Client: A tryptophan on a strand, with tyrosines for company, is the most distinctive residue of this site. The target is a twin-arginine translocation pathway signal protein from Rhodobacterales, and the binder is a nanobody.

Target: MQRRHVLGLVSAGMLALGWPVAAQPTQMNAAEITALLSGNTIVGSWSGTDYQQYFAADGSTVYMLGDGRRDDGQWRVNAETNDYESWWRSTGWTPYAMVRTEAGGYAWINGDRLEPFEILNGRQIE

Starting binder: DVQLVESGGGLVQPGGSLRLSCVASGFTILLAYIGWVRQAPGKGLEWVSYIRFGDKTYYADSVEGRFAISRDNAKNTLYLQMNRLKPEDTAVYYCAKEYRPPGPFITESRVIAGQGTQVTVSS

In silico complex, binder last:
């Protein structure tokens, strides 16, 4: 597709052509997940409920809701599946896939939904 | 609206095979935790198999090696190939998707299922 079509039809049609063919998220691997989370805090929402979570390098983690409820658990990354896994007394070990979004951010997969989050450097919750 | 429509059930002799289908709408099956739950007469619900993002699969011990779950993302359709069927496989089979609970404070899973398709394994 040559030339002016890229610009000439950009008004409406090129915005439609700009629709990403790869609208699907890109799965992150175990090393990427570890590097992203270890020593850092994430802030996000899960099914509309705001939370923060800190991931210690030793595999411990702290989860806190916006209302102040807090629990301690464990986390790990499974190199065979590329899953993030967390343990809470209430759930046991549970796997989650983490993806890079098309916009360049990060998200958890929750059923058929993406749950975006932001990274904050270091421990931001006590 | 989320919909799951199962088909492919029926009457089959022991040792036979069936292939169940589940057409999904209202969401993309690629991302979903989706699978098959069955309810045998007089019994509770049992997860038979599921598949999730990255083509990771689970099978109940009673069906592993005999059943194979798969999906066609282009058709937004989930399948269950059931081989070497036994009378104890007789059940209503539901296509079901699950939303995993967040963190430690919400432990309930939400499950959405279709209307079900009857599988009867009998001579």
């Amino acid at each position: 597709m040559q030339r002016r079509h890229v610009l000439g039809l950009v008004s409406a049609g090129m915005l439609a052509l700009g629709w990403p063919v790869a609208a699907q998220p890109t799965q992150m691997n175990a090393a990427e997940i570890t590097a992203l989370l270890s020593g850092n805090t994430i802030v996000g929402s899960w099914s509309g409920t705001d939370y923060q979570q800190y991931f210690a390098a030793d595999g411990s983690t702290v989860y806190m809701l916006g209302d102040g409820r807090r629990d301690d658990g464990q986390w790990r990354v499974n190199a065979e599946t590329n899953d993030y896994e967390s343990w809470w007394r209430s759930t046991g070990w549970t796997p989650y896939a983490m993806v890079r979004t098309e916009a360049g951010g990060y998200a958890w997969i929750n059923g058929d939904r993406l749950e975006p989050f932001e990274i904050l450097n270091g421990r931001q919750i006590e | 609206d989320v919909q799951l429509v199962e088909s492919g059930g029926g009457l089959v002799q022991p040792g036979g095979s069936l292939r169940l289908s589940c057409v999904a709408s209202g969401f993309t099956i690629l991302l979903a935790y989706i699978g098959w739950v069955r309810q045998a007469p007089g019994k509770g619900l049992e997860w038979v198999s599921y598949i999730r993002f990255g083509d990771k699969t689970y099978y109940a011990d009673s069906v592993e090696g005999r059943f194979a779950i798969s999906r066609d993302n282009a058709k937004n359709t989930l399948y269950l190939q059931m081989n070497r069927l036994k009378p104890e496989d007789t059940a209503v089979y539901y296509c079901a998707k699950e939303y995993r609970p967040p963190g430690p404070f919400i432990t309930e899973s939400r499950v959405i299922a279709g209307q079900g398709t009857q599988v009867t394994v009998s001579s």

Consultant: All the structures and binding effects here come from computation, not measurement. Numbering runs sequentially along each chain, not by an antibody scheme. Each trial mutates the template, meaning the best binder so far.

Client: In the binder's CDR3 loop, Pro102 touches that tryptophan, Trp46, while Phe105 lies against target Tyr63, Leu65, Arg69, Arg70 and Asp71. Tell me whether Pro102Phe/Phe105Ile affects binding.

Consultant: It seems to: predicted binding improves, and this becomes the template. Phe102 reaches target Trp46, Tyr51, Tyr63, Tyr96 and Trp108, and binder Arg100 gains a backbone hydrogen bond to Trp46. Ile105 keeps only Leu65. Filling the aromatic pocket probably outweighs that loss, though the mutations come together.

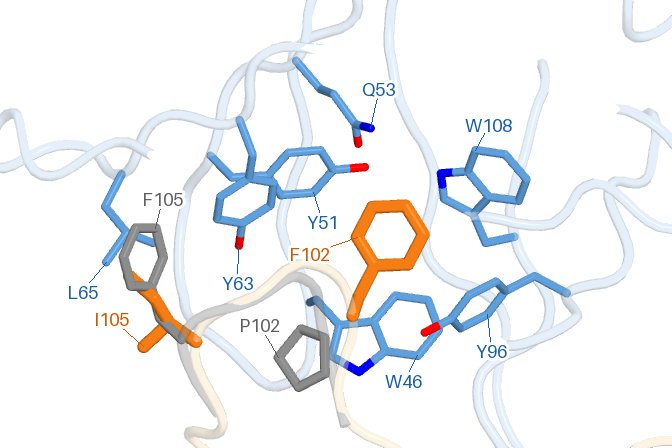
Pro102Phe/Phe105Ile near target Trp46, Tyr63 and Leu65, with old side chains gray, new ones orange and target residues blue. The close-ups each come from a single predicted structure, whose polar contacts are dashed; a bond that most other predictions lack is treated as absent in the text.

Client: Binder Ile105 touches target Leu65, and binder Val111 has no steady partner. Does Ile105Phe/Val111Ile gain or lose affinity?

Consultant: It loses predicted affinity, so the template stays. No reliable bound arrangement emerges, leaving no contacts to explain why.

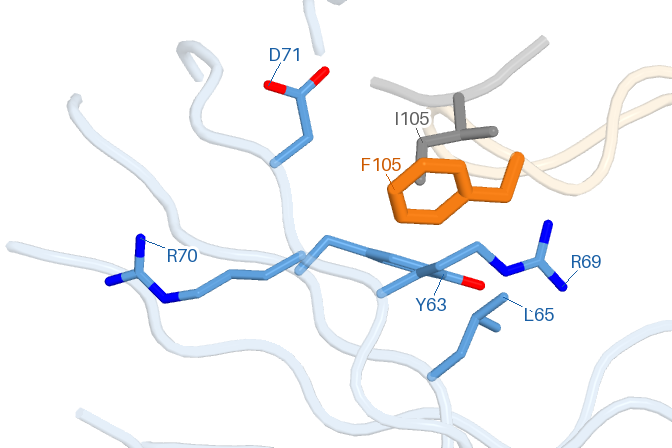
Ile105Phe with target Tyr63, Leu65, Arg69, Arg70 and Asp71.

Client: Binder Tyr33 rests on target Gly111, while binder Tyr58 makes no lasting contact. Does Tyr33Leu/Tyr58Gly still hold on as well as before?

Consultant: Yes, about as well in the prediction, and the template is unchanged. Leu33 only grazes Gly111, while binder Tyr99 picks up target Asn110 and binder Arg100 hydrogen-bonds to the backbone of target Pro95. Neither replaced ring appears essential.

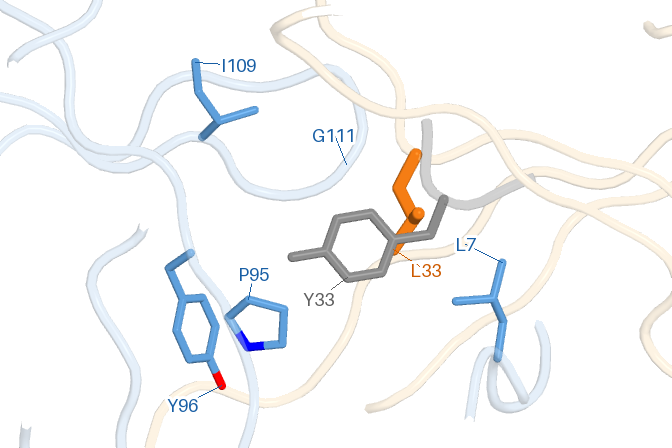
Tyr33Leu with target Pro95, Ile109 and Gly111.

Client: Next is Tyr58Gly/Ile105Phe/Arg110Glu/Val111Ile. Of the old residues, only Ile105 has a steady partner, target Leu65. Pick the word for its binding: stronger or weaker?

Consultant: Stronger, as modelled, and all four mutations enter the template. Phe105 again spans target Tyr63, Leu65 and Arg69 through Asp71, and binder Tyr99 adds target Asn110 and Gly111. The broad ring plausibly covers this patch better than isoleucine. Yet Ile105Phe/Val111Ile alone fares worse, so Gly58, Glu110 or both seem to matter, in a way the contacts don't explain.

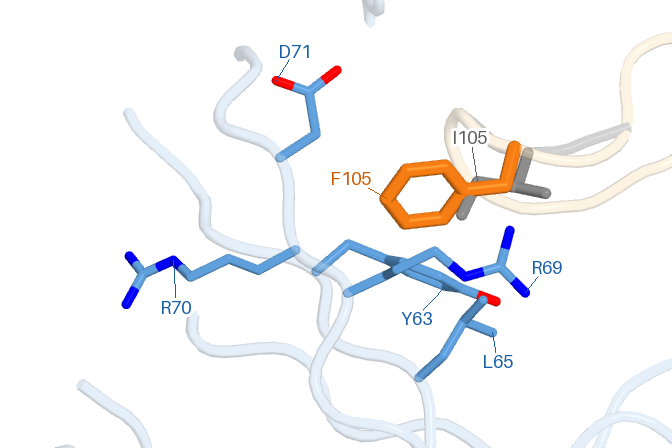
Ile105Phe beside target Tyr63, Leu65 and Arg69 through Asp71.

Client: Binder Leu30 touches target Gln24, Tyr33 grazes target Gly111, Arg52 pairs with target Asp83 and touches Pro95, and Phe102 occupies the pocket. Does Leu30Ile/Tyr33Thr/Arg52Lys/Phe102Val make the association less stable?

Consultant: Yes, it is predicted to be far less stable, and the binder cannot be placed with confidence. Valine may be too small for the pocket, but any of the four could contribute.

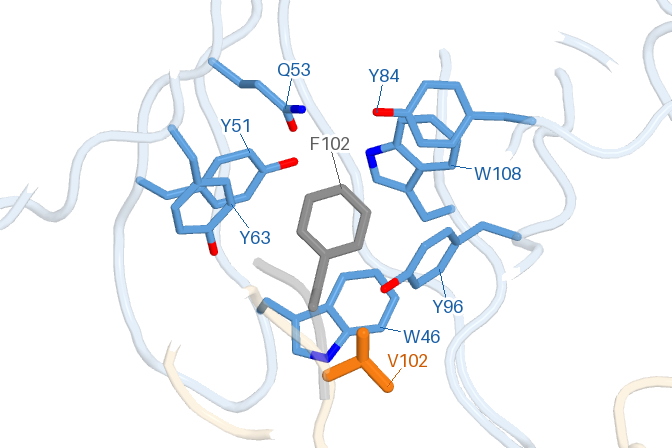
Phe102Val among target Trp46, Tyr51, Tyr96 and Trp108.

Client: Binder Phe27 touches target Asp112, and Tyr99 hydrogen-bonds to it while lining the target's Asn110 to Arg113 loop. Next to Phe105 and its patch, binder Pro104 meets target Tyr63, Asp71, Trp88 and Ser90. True or false: Phe27Asn/Tyr99Phe/Pro104His/Phe105Asp strengthens binding.

Consultant: False; computed binding gets much weaker, with no dependable complex. Possible causes include losing the tyrosine hydroxyl and putting an aspartate near the negative charge of target Asp71.

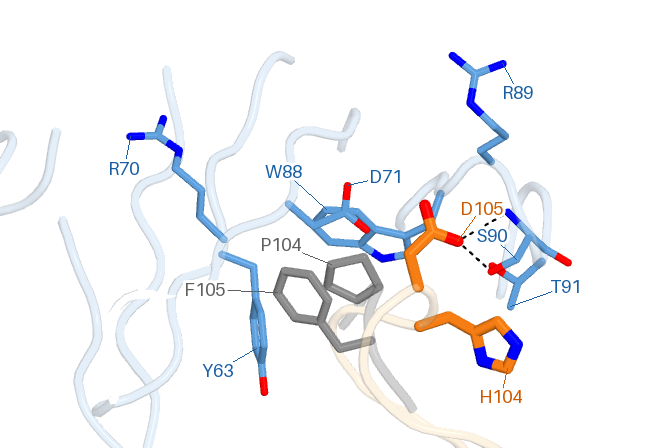
Pro104His/Phe105Asp with target Tyr63, Asp71, Trp88 and Ser90.

Client: Leu31, in the binder's CDR1, sits against target Pro25 and Asp112, and binder Ile106 brushes target Thr49. Tell me whether Leu31Tyr/Ile106Pro affects binding.

Consultant: It seems to: predicted binding weakens sharply, and the binder's placement is uncertain. Tyrosine might crowd the space leucine fits, or proline might distort CDR3 by restricting its backbone.

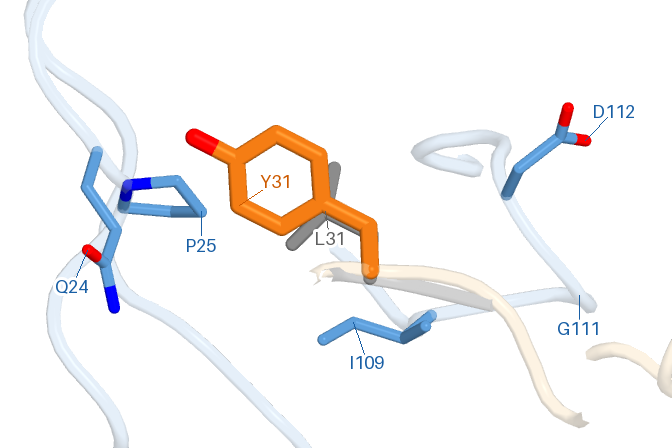
Leu31Tyr, laid onto the earlier design's pose, near target Gln24, Pro25 and Asp112.

Client: Binder Phe27 and Tyr99 both contact target Asp112. Does Phe27Tyr/Tyr99His gain or lose affinity?

Consultant: It loses a great deal of predicted affinity. Tyr27 still touches Asp112, but His99 scarcely reaches target Arg113. Binder Lys97 loses its salt bridge to Asp112, and Phe105 loses target Asp71, although binder Phe53 and Ile106 add contacts. Histidine is probably too short to hold the loop as tyrosine does.

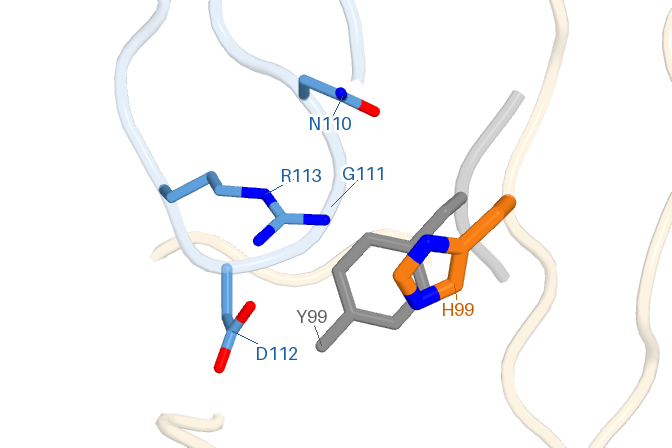
Tyr99His with target Asn110, Gly111, Asp112 and Arg113.

Client: Binder Tyr33 skims target Gly111, and Phe102 sits among the target's aromatic rings. Does Tyr33Leu/Phe102Pro hold on as well as the template?

Consultant: No, it is expected to hold on far less well. Leu33 still skims Gly111, but Pro102 keeps only target Trp46. Binder Arg100 loses its backbone bond to Trp46 while gaining contact with target Pro95. Since Leu33 is tolerated in the earlier trial, the emptied pocket is the likelier cause.

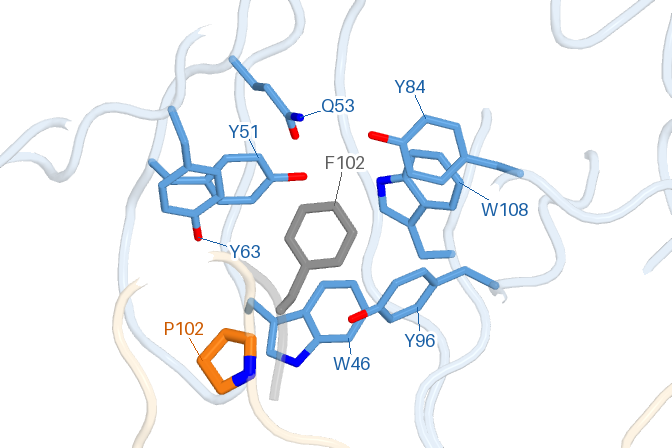
Phe102Pro among target Trp46, Tyr51, Tyr63 and Tyr96.

Client: Phe102Pro/Ile111Val replaces that same pocket ring, along with a binder residue that has no steady contact. Stronger or weaker?

Consultant: Much weaker, by prediction, with no trustworthy bound structure. That fits a need for a large ring at binder position 102, though this trial doesn't isolate it.

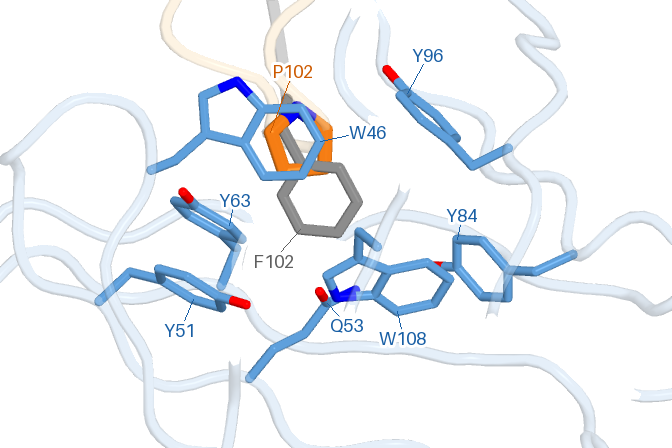
Phe102Pro with target Trp46, Tyr84, Tyr96 and Trp108.

Client: In the binder's CDR2, Phe53 lies on target Gln27, Val99 and Ile109, and Gly54 just reaches that glutamine. Binder Phe27 and Tyr99 meet the target's Asp112 loop. Does Phe27His/Phe53Asn/Gly54Arg/Tyr99Leu make the association less stable?

Consultant: Yes, the modelled association is far less stable, and no clear docking emerges. Removing three large aromatic side chains probably costs nonpolar contact, and arginine may not fit where glycine does. Their shares can't be separated.

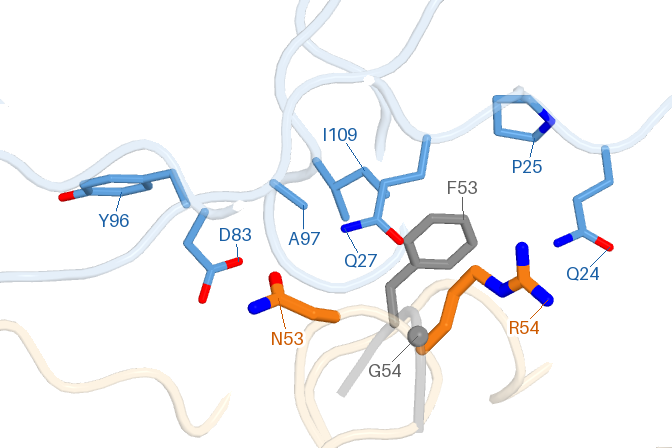
Phe53Asn/Gly54Arg, laid onto the earlier design's pose, near target Pro25, Gln27 and Ile109.

Client: Binder Tyr33 lightly touches target Gly111, and Phe102 contacts target Trp46, Tyr51, Tyr63, Tyr96 and Trp108. True or false: Tyr33Leu/Phe102Trp strengthens binding.

Consultant: True, predicted binding improves, and both mutations join the template. Trp102 keeps those partners, reaches target Tyr84 and hydrogen-bonds to target Gln53, while binder Arg100 settles against target Pro95. The indole offers more surface and an NH donor that phenylalanine lacks. That is the likely reason, as Leu33 remains at the fringe, but Trp102 isn't tried alone.

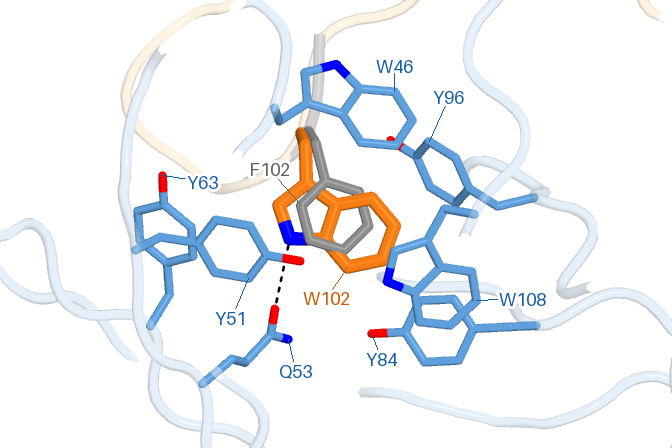
Phe102Trp with target Trp46, Gln53, Tyr84 and Trp108.

Client: Binder Phe27 still touches target Asp112, and Tyr99 still lines that loop. Tell me whether Phe27Tyr/Tyr99Ser affects binding.

Consultant: It seems to: computed binding weakens greatly. Tyr27 keeps Asp112, but Ser99 has no steady partner. The binder shifts, its Leu31 meets target Ile109, and its Lys97 loses the salt bridge to Asp112. A hydroxyl apparently isn't enough without the ring that carries it to the loop.

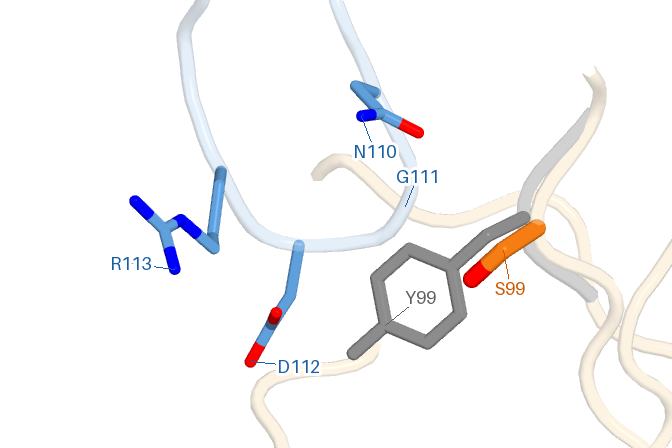
Tyr99Ser beside target Asn110 through Arg113.

Client: Binder Arg52 forms a salt bridge with target Asp83 and rests on Pro95, while binder Tyr99 bonds to target Asp112. Does Arg52Asp/Tyr99Asn gain or lose affinity?

Consultant: It loses affinity heavily in the prediction. The binder moves, Asp52 finds no lasting contact, and Asn99 only brushes the loop. Reversing the charge opposite Asp83 and shrinking the tyrosine could both hurt.

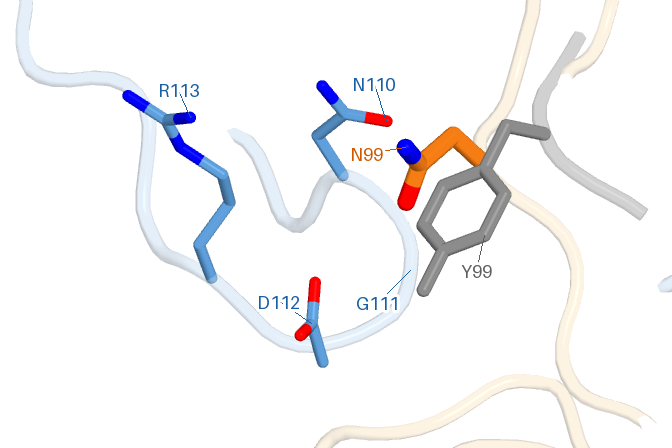
Tyr99Asn with target Asn110, Gly111 and Asp112.

Client: Binder Leu31 contacts target Pro25 and Asp112. Binder Arg100 hydrogen-bonds to target Trp46 through its own backbone, and also to the backbone of Pro95, which it lies against. Does Leu31Phe/Arg100Ser hold on as well as before?

Consultant: No, the predicted hold is far poorer, with no convincing placement. Serine lacks arginine's reach, and a ring at binder position 31 may be too bulky. Either could be responsible.

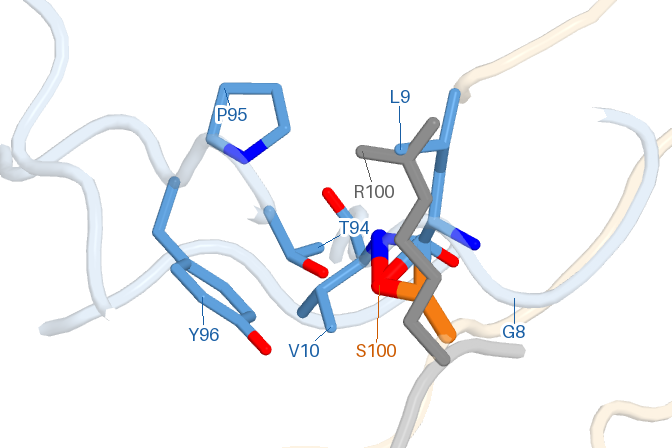
Arg100Ser near target Thr94, Pro95 and Tyr96.

Client: Consider Leu31Tyr/Leu33Tyr/Pro101Arg/Thr107Ser. Leu31 meets target Pro25 and Asp112, Leu33 grazes target Gly111, Pro101's backbone bonds to target Tyr96, and Thr107 touches target Ser90. Stronger or weaker?

Consultant: Far weaker, as computed, and the complex is too uncertain to read contacts from. Tyr33 is present in earlier templates, so I suspect crowding at position 31 or the loss of a proline that shapes CDR3.

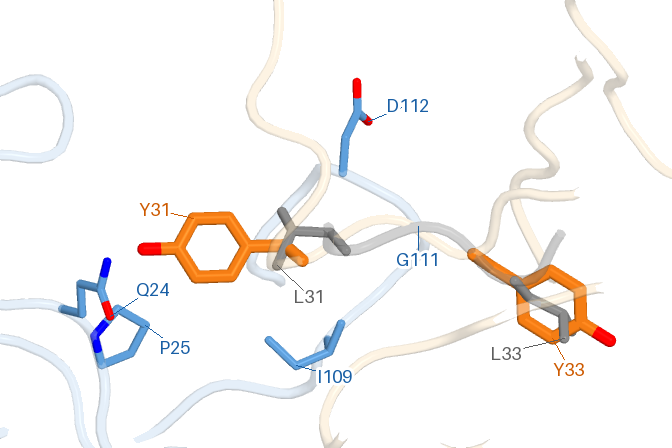
Leu31Tyr/Leu33Tyr, laid onto the earlier design's pose, near target Pro25, Gly111 and Asp112.

Client: Binder Tyr99 lines the target's Asp112 loop, and Trp102 fills the pocket. Does Tyr99Arg/Trp102Val make the association less stable?

Consultant: Yes, much less stable in the model. Arg99 hydrogen-bonds to target Ser47 and touches Asn110, but sits close to the like charge of target Arg113. Val102 keeps only target Trp46 and Tyr96, and binder Arg100 loses its hydrogen bonds. Repulsion and an underfilled pocket probably both count.

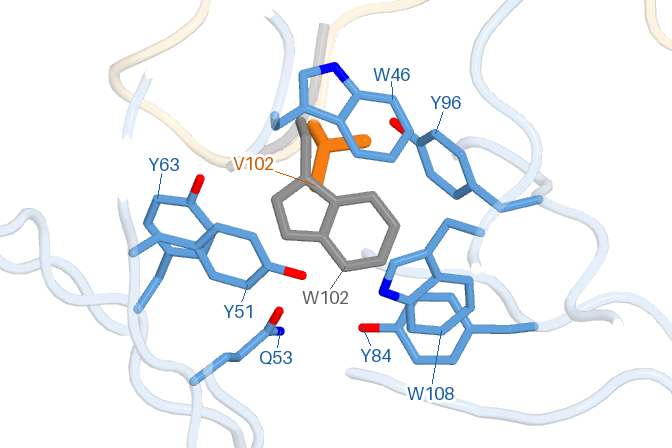
Trp102Val among target Trp46, Gln53, Tyr84 and Tyr96.

Client: Which design comes out best overall?

Consultant: The template made by Tyr33Leu/Phe102Trp. Relative to the start it carries Tyr33Leu/Tyr58Gly/Pro102Trp/Arg110Glu/Val111Ile. Its predicted binding is far better, with moderate confidence in the modelled interface.

Final binder: DVQLVESGGGLVQPGGSLRLSCVASGFTILLALIGWVRQAPGKGLEWVSYIRFGDKTGYADSVEGRFAISRDNAKNTLYLQMNRLKPEDTAVYYCAKEYRPWGPFITESEIIAGQGTQVTVSS

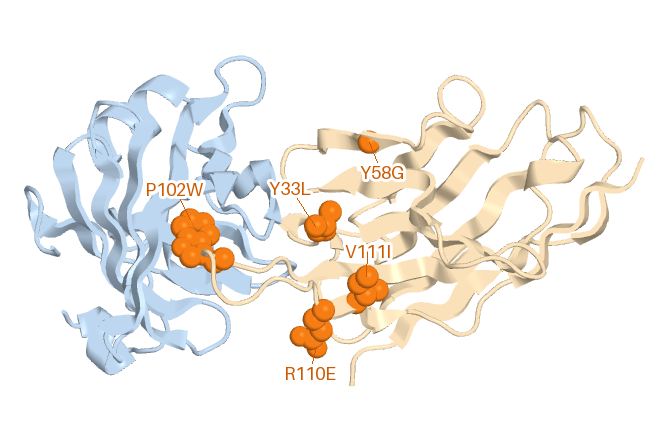
The whole final complex, with the target pale blue, the binder pale orange and side chains that differ from the start as orange spheres.

Client: So what does this target want from a binder?

Consultant: The predictions favor a large aromatic at binder position 102, preferably tryptophan, to fill the pocket around target Trp46 and hydrogen-bond to Gln53. They also favor binder Tyr99 along the target's Asp112 loop, and binder Pro104 and Phe105 against target Tyr63 and Asp71. Phe105 does well alongside binder Gly58, Glu110 and Ile111, although those three make no steady contact.

Around that core, the favored binder keeps positive charges opposite the target's aspartates: Arg52 and Lys56 at Asp83, and Lys97 at Asp112. Its Arg100 and Pro101 supply backbone hydrogen bonds, while its Phe27, Leu31 and Phe53 supply nonpolar surface.

The predictions disfavor variants with a small residue at binder position 102, a replacement for Tyr99, a ring at 31, or an acid at 52 or 105, facing target aspartates. Each of those changes comes with other mutations, so the recurring patterns at 99 and 102 are the best supported.